User: The target is the DUF7281 domain-containing protein from Pseudoalteromonas; the sequence may be just one domain of it.
Target sequence: MYSKGAKALQAAWLATKKPMIYFGDFDAKGVSIAMHEHYSSILLPSFNLVEQHATAAMLPDKQLPFIAKIQKYKVSSAFQPYLQLLCQQLKSLRQQRMQNLPLVAIFLRG
Starting nanobody, numbered straight along its chain: QVQLQESGGGLVQPGGSLRLSCAASGTRIRAADIGWYRQAPGKERELVASIEVLGDIKYAESVEGRFTISRDNVKNTLYLQMNSLKPEDTAMYYCRDIVWGSWGQGTQVTVSS
The structures here are computed, and each outcome is a predicted change in binding, not a measured one.
The first variant combines R30V, D33L, D97N and V99S. In the binder's first loop, R30 pairs with target D61 and packs on L64, while D33 hydrogen-bonds to Q71 and forms a salt bridge with K72. In the third loop, D97 only grazes Q88 and V99 packs on Q71. Would you keep this variant or drop it?

Reply: Drop it; predicted binding suffers badly. The model can't place the variant reliably, so there are no new contacts to read. Losing two charged partners for D61 and K72 may contribute, but four changes came together and none can be singled out. The starting design remains the best design so far.

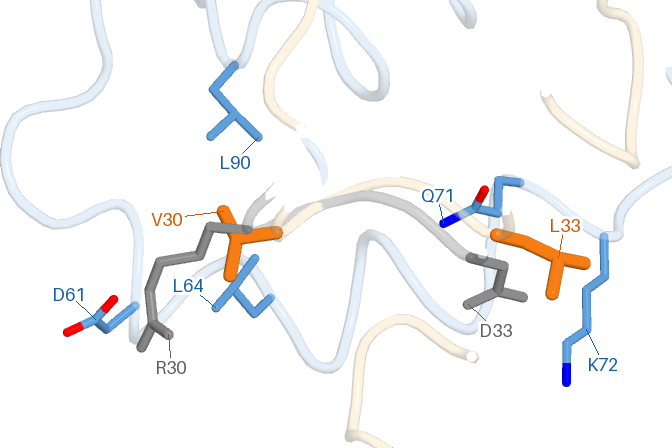
R30V and D33L in close-up, with the old side chains gray, the new ones orange and target residues D61, L64, Q71, K72 and L90 blue. The close-ups each come from a single predicted structure, whose polar contacts are dashed; some don't hold up in repeat predictions, and the text doesn't count them.

User: Back on the starting design, take V53P with W100K. V53, in the second loop, packs on target L64 and A68. W100, in the third, lies against L83, Q84, C87 and Q88. Does this pair reduce the binder's affinity for the target?

Reply: Yes, a large reduction is predicted, and again no reliable placement emerges. Swapping a broad aromatic ring for a charged, flexible lysine probably suits the surface around L83 and C87 poorly, though V53P could be just as responsible. The starting design still stands.

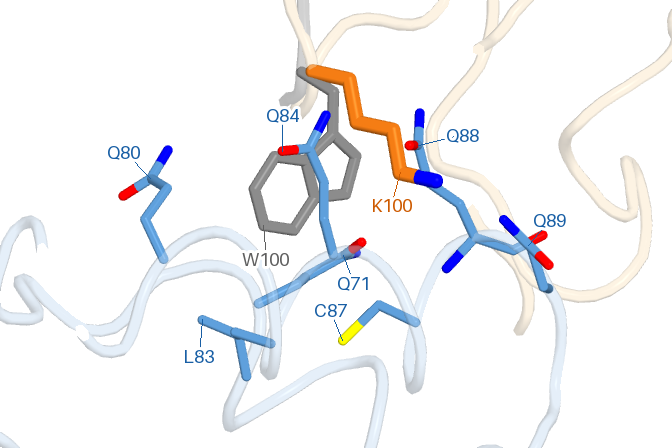
W100K laid onto the earlier design's pose, near target residues Q71, Q80, L83, Q84, C87, Q88 and Q89.

User: Now a single change, D33Q. D33 has that hydrogen bond to Q71 and the salt bridge with K72. Is binding to the target preserved?

Reply: Preserved and improved, by the prediction, so D33Q is carried forward. Oddly, Q33 only brushes Q71 and K72. Elsewhere W100 gains a hydrogen bond to Q71, while T27 loses its bond to the backbone of Q88 and L54 loses its packing on A68. That tally doesn't explain the gain.

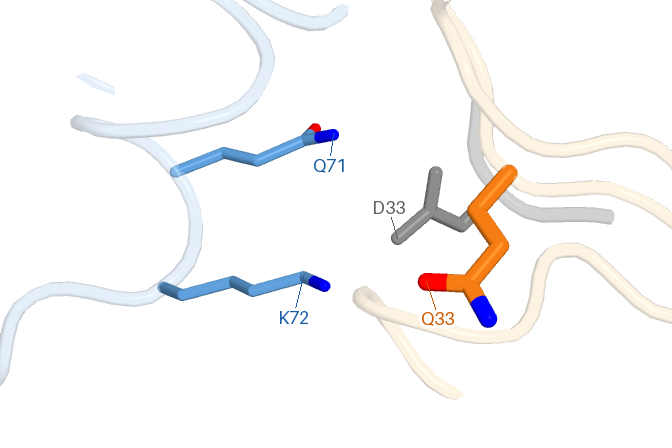
D33Q in close-up, with target residues Q71 and K72.

User: Onto the D33Q design go R28Y and W100F. R28 shares a backbone-to-backbone hydrogen bond with target Q88 and packs on Q89 and L90. W100 bonds to Q71 and packs on Q71, L83, Q84 and Q88. Should we expect this variant to keep, gain or lose binding?

Reply: It is likely to gain binding, and it becomes the best design so far. Y28 gives up the backbone bond but still packs on Q89 and L90. F100 gives up its hydrogen bond yet keeps the packing and adds C87. A31's backbone now bonds to Q71, and D97 bonds to Q88. Those new bonds may help; how the credit divides between the two changes is unknown.

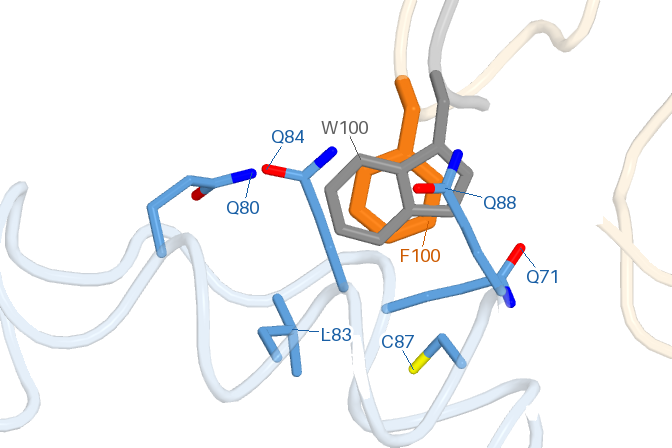
W100F in close-up, with target residues Q71, Q80, L83, Q84, C87 and Q88.

User: Next come G26S, R30L, A31T and E52D. G26 lightly touches Q88 and Q89, R30 packs on P60, A31 bonds to Q71 through its backbone and packs on L90, and E52, in the second loop, forms a salt bridge with K72. Keep it or drop it?

Reply: Drop it; a large loss is predicted, with no dependable pose. Aspartate keeps the charge of E52 but is shorter, so it may reach K72 less well. That is only one candidate among four changes. The best design so far is unchanged.

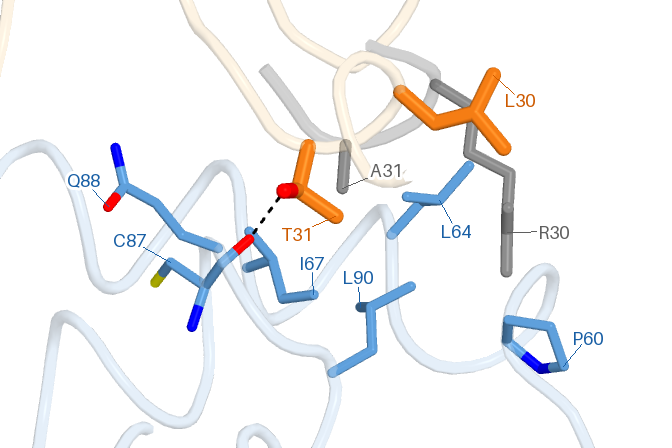
A31T and R30L in close-up, with target residues P60, L64, I67, C87, Q88 and L90.

User: F100T goes in alone. F100 packs on Q71, L83, Q84, C87 and Q88. Does it reduce the binder's affinity?

Reply: Yes, and the predicted drop is large. T100 merely touches Q88, and D97 loses its bond to that same residue. Threonine is probably too small to replace the ring's contacts. As nothing else changed, the loss belongs to this substitution, and F100 stays.

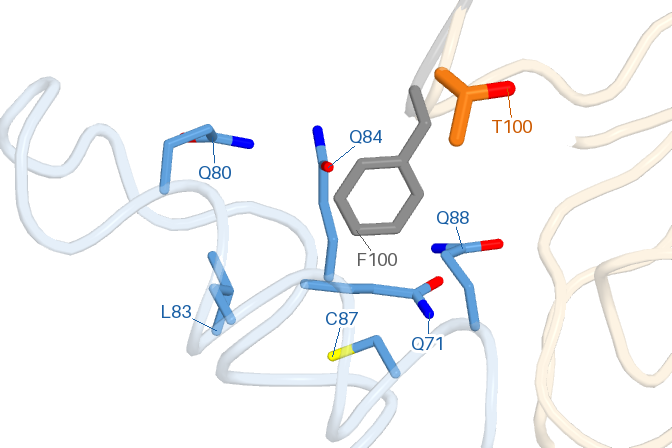
F100T in close-up, with target residues Q71, Q80, L83, Q84, C87 and Q88.

User: What about Y28N with A31L, both in the first loop? Y28 packs on Q89 and L90; A31 packs on L90 and bonds to Q71 through its backbone. Is binding preserved?

Reply: No, it's predicted to be much reduced, so neither change is kept. N28 regains the backbone bond with Q88 but loses its packing. L31 keeps its backbone bond and spreads over C87, Q89 and L90. Meanwhile the E52–K72 salt bridge, the D97–Q88 bond and F100's packing on Q71 all disappear. The bulkier leucine may disturb the fit, but the pair can't be separated.

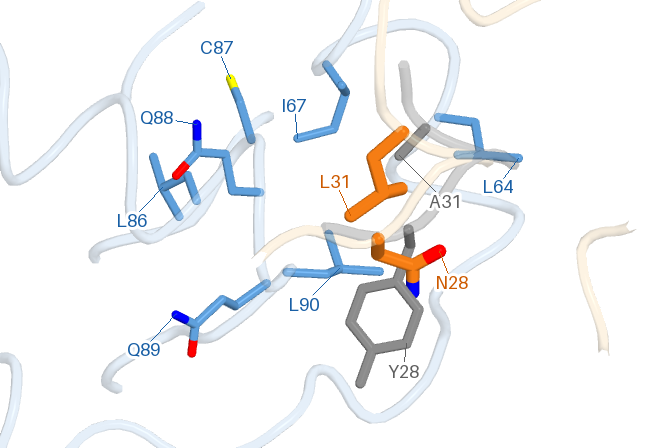
A31L and Y28N in close-up, with target residues L64, I67, L86, C87, Q88, Q89 and L90.

User: T27M is another single change. T27, also in the first loop, packs on Q88. Would you expect it to keep, gain or lose binding?

Reply: Likely to keep it, with no real shift predicted. M27 packs on Q88 just as T27 did, which fits the flat result. The best design so far retains T27.

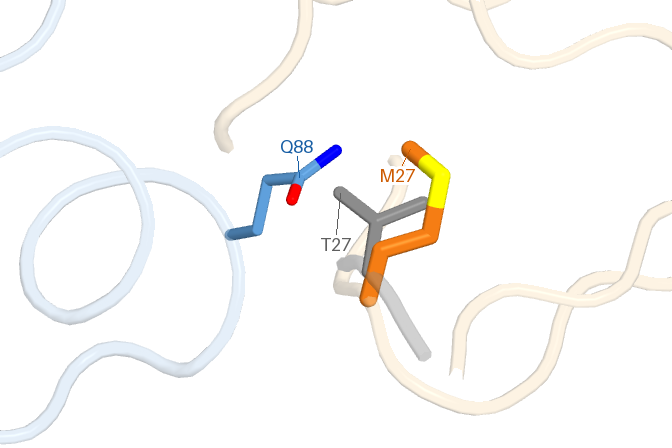
T27M in close-up, with target residue Q88.

User: Then Y28R and L54E. Y28 packs on Q89 and L90, and L54, in the second loop, packs on L64 and P65. Keep or drop?

Reply: Drop it; predicted binding falls sharply. R28 recovers the backbone bond with Q88 and packs on Q88, Q89 and L90, while E54 holds on to P65 only. R30 gains L90 and A31 gains I67, but D97 loses its bond to Q88 and F100 its contact with L83. A charged glutamate is probably a poor match for L64 and P65, though Y28R may share the blame.

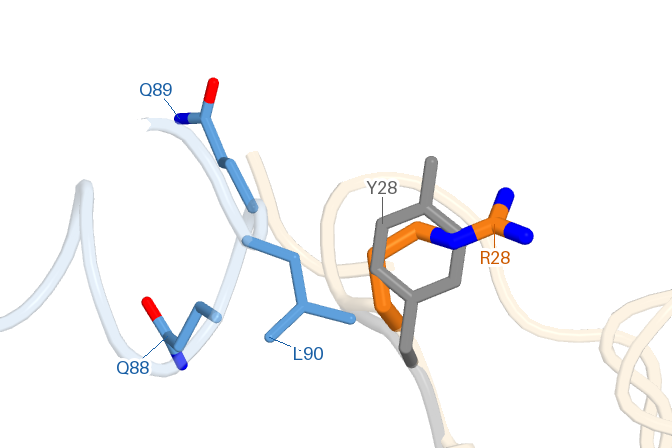
Y28R in close-up, with target residues Q88, Q89 and L90.

User: Four together on the same best design: Y28N, A31V, Q33D and V53I. Y28 packs on Q89 and L90, A31 packs on L90 and bonds to Q71 by its backbone, Q33 grazes Q71 and K72, and V53 packs on L64 and A68. Does that lower affinity?

Reply: Yes, by a wide margin in the prediction. There are gains: N28 bonds backbone-to-backbone with Q88, T27 bonds to Q88's backbone, D33 bonds to Q71, V31 packs on L64, I67 and L90, I53 adds I67, and L54 swaps P65 for A68. Against them, E52 loses K72, and F100 no longer packs on Q71. Losing that charge pairing may matter, but the set can't be untangled. The best design so far stands.

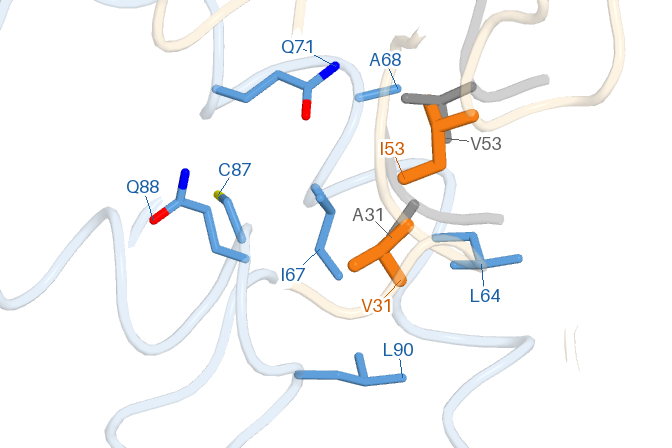
A31V and V53I in close-up, with target residues L64, I67, A68, Q71, C87, Q88 and L90.

User: Try Y28W, V53S, V99A and F100W. Y28 packs on Q89 and L90, V53 on L64 and A68, V99 on Q71, and F100 on Q71, L83, Q84, C87 and Q88. Is binding preserved here?

Reply: No, a large reduction is predicted. W28 keeps its packing and adds a backbone bond with Q88; W100 keeps its packing and adds a bond to Q71; A99 still packs on Q71, and L54 gains A68. The clear local loss is S53, which hardly touches L64, A68 or Q71. Small, polar serine may suit that greasy patch poorly, but this remains a guess among four changes. None is adopted.

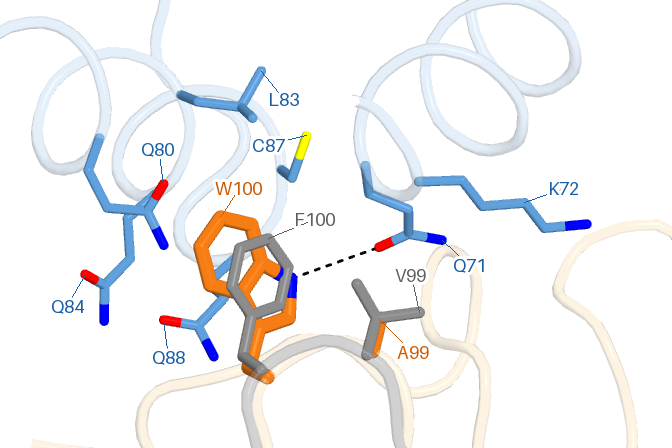
F100W and V99A in close-up, with target residues Q71, K72, Q80, L83, Q84, C87 and Q88.

User: Another foursome: T27M, I34M, D56S and V99N. T27 packs on Q88 and V99 on Q71; I34 and D56 have no steady contact with the target. Keep, gain or lose?

Reply: Likely to gain binding, so all four go into the best design so far. N99 still packs on Q71 and now hydrogen-bonds to it, something valine's side chain can't do. G26's backbone also picks up a bond to Q89. M27 packs as T27 did, and positions 34 and 56 still make no steady contact. The new bond at N99 is a plausible contributor, not a proven one.

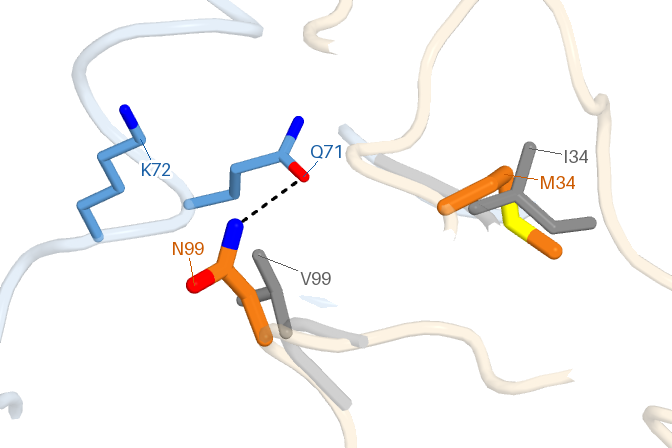
V99N and I34M in close-up, with target residues Q71 and K72.

User: From there, A31D, Q33N, L54F and N99G. A31 packs on L90, and its backbone bonds to Q71, as does Q33's. L54 packs on L64 and P65, and N99 both bonds to and packs on Q71. Would you keep it?

Reply: I'd drop it; predicted binding suffers heavily and no trustworthy pose results. N99G removes the side chain that reaches Q71, and A31D puts a charge near L90. Either could hurt, but the four can't be told apart. The best design so far is untouched.

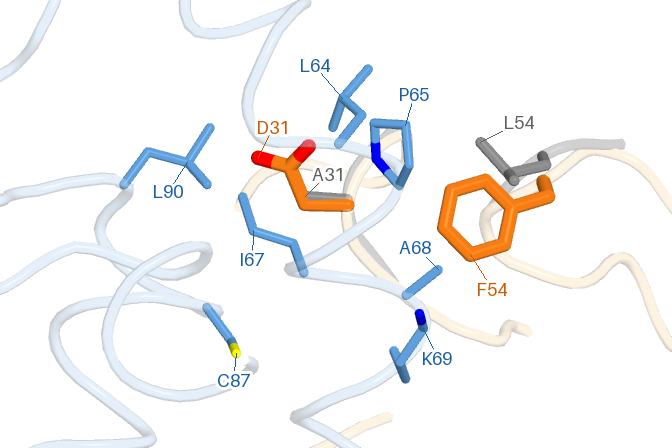
A31D and L54F laid onto the earlier design's pose, near target residues L64, P65, I67, A68, K69, C87 and L90.

User: Does combining M27T, Y28S, Q33Y and L54I reduce affinity? M27 packs on Q88, Y28 on Q89 and L90, and L54 on L64 and P65, while Q33 bonds to Q71 through its backbone.

Reply: Yes, strongly, by the prediction. T27 still packs on Q88. S28 gains a backbone bond with Q88 but packs only on L90, Y33 barely meets Q71, and I54 keeps P65 alone. R30 gains a salt bridge with D61, while D97 loses its bond to Q88. Less packing from the small serine may be part of it, without being separable from the rest. These changes are set aside.

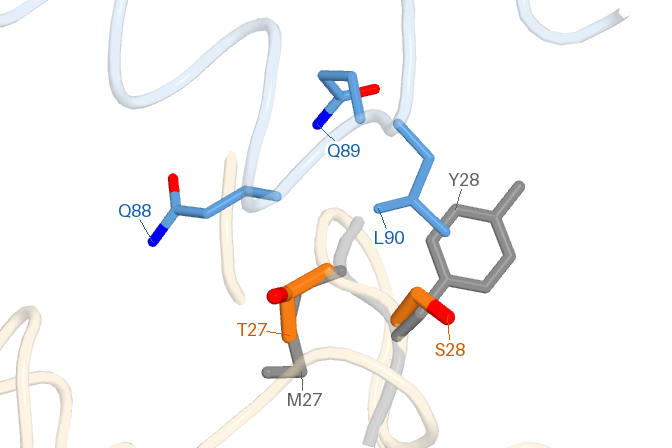
Y28S and M27T in close-up, with target residues Q88, Q89 and L90.

User: And Y28I, Q33D, N99V and F100W? Y28 packs on Q89 and L90, Q33's backbone bonds to Q71, N99 bonds to and packs on Q71, and F100 packs on Q71, L83, Q84, C87 and Q88. Is binding preserved?

Reply: No, it's predicted to be reduced, plainly rather than drastically. I28 keeps its packing and gains a backbone bond with Q88. D33 bonds to Q71 and pairs with K72, but E52 loses K72. V99 keeps only packing, W100 no longer packs on Q71, and the backbone bonds from G26 and A31 vanish. R30 gains L64 and L54 gains A68. The weaker hold on Q71 may outweigh the gains, so the best design so far remains.

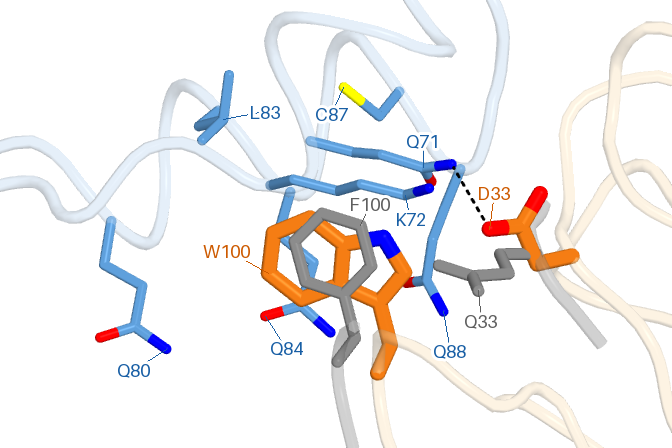
F100W and Q33D in close-up, with target residues Q71, K72, Q80, L83, Q84, C87 and Q88.

User: Consider A31L with D97L. A31 packs on L90 and bonds to Q71 by its backbone; D97 hydrogen-bonds to Q88. Is this expected to keep, gain or lose binding?

Reply: Likely to lose binding, and by a lot, with no reliable pose to inspect. Leucine's side chain can't replace D97's hydrogen bond to Q88, which may contribute, but A31L came with it. Neither is carried forward.

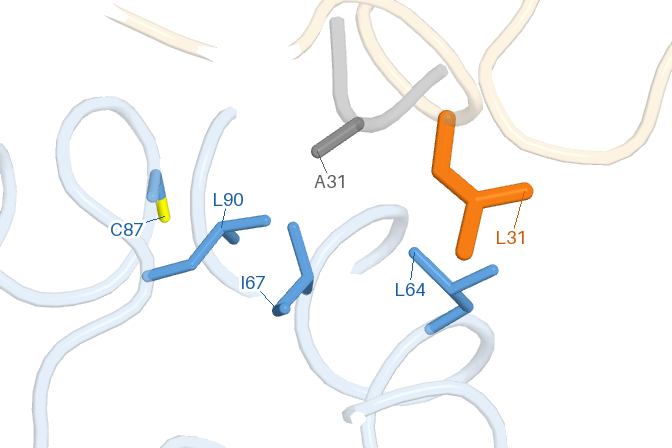
A31L laid onto the earlier design's pose, near target residues L64, I67, C87 and L90.

User: Which design ends up best overall?

Reply: The one that brought in T27M, I34M, D56S and V99N, on top of D33Q, R28Y and W100F. It is predicted to bind far better than the starting design.
Final sequence: QVQLQESGGGLVQPGGSLRLSCAASGMYIRAAQMGWYRQAPGKERELVASIEVLGSIKYAESVEGRFTISRDNVKNTLYLQMNSLKPEDTAMYYCRDINFGSWGQGTQVTVSS

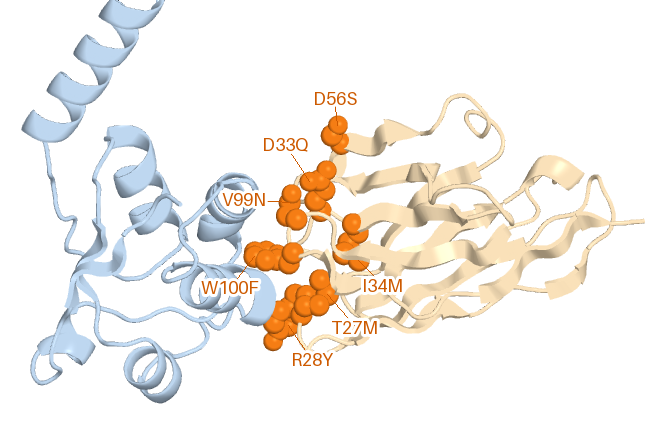
The whole final complex, with the target pale blue, the binder pale orange and the side chains that differ from the start as orange spheres.

User: So what does this target want from a binder?

Reply: The predictions favor an aromatic side chain at position 100, lying over Q71, L83, Q84, C87 and Q88. F100T, tested alone, is the clearest warning: avoid a small polar residue there. Phenylalanine looks preferable to tryptophan, but those swaps always came with others.

At 33, glutamine is favored over aspartate by a single-change test, though the contacts don't say why. Position 27 tolerates threonine or methionine against Q88.

The rest is less certain, because the changes came in groups. Tyrosine at 28 packs on Q89 and L90, and regaining the backbone bond to Q88 never rescued a replacement. Small alanine at 31 fits beside L90; every variant with something larger there lost. V53 and L54 give L64, P65 and A68 the greasy partners they seem to need, so polar or charged residues look risky, and even other hydrophobic ones appeared only in losing sets. E52 offers a negative charge to K72, while D97 and N99 offer hydrogen bonds to Q88 and Q71. Keeping those polar partners beside a well-packed ring is what the predictions favor.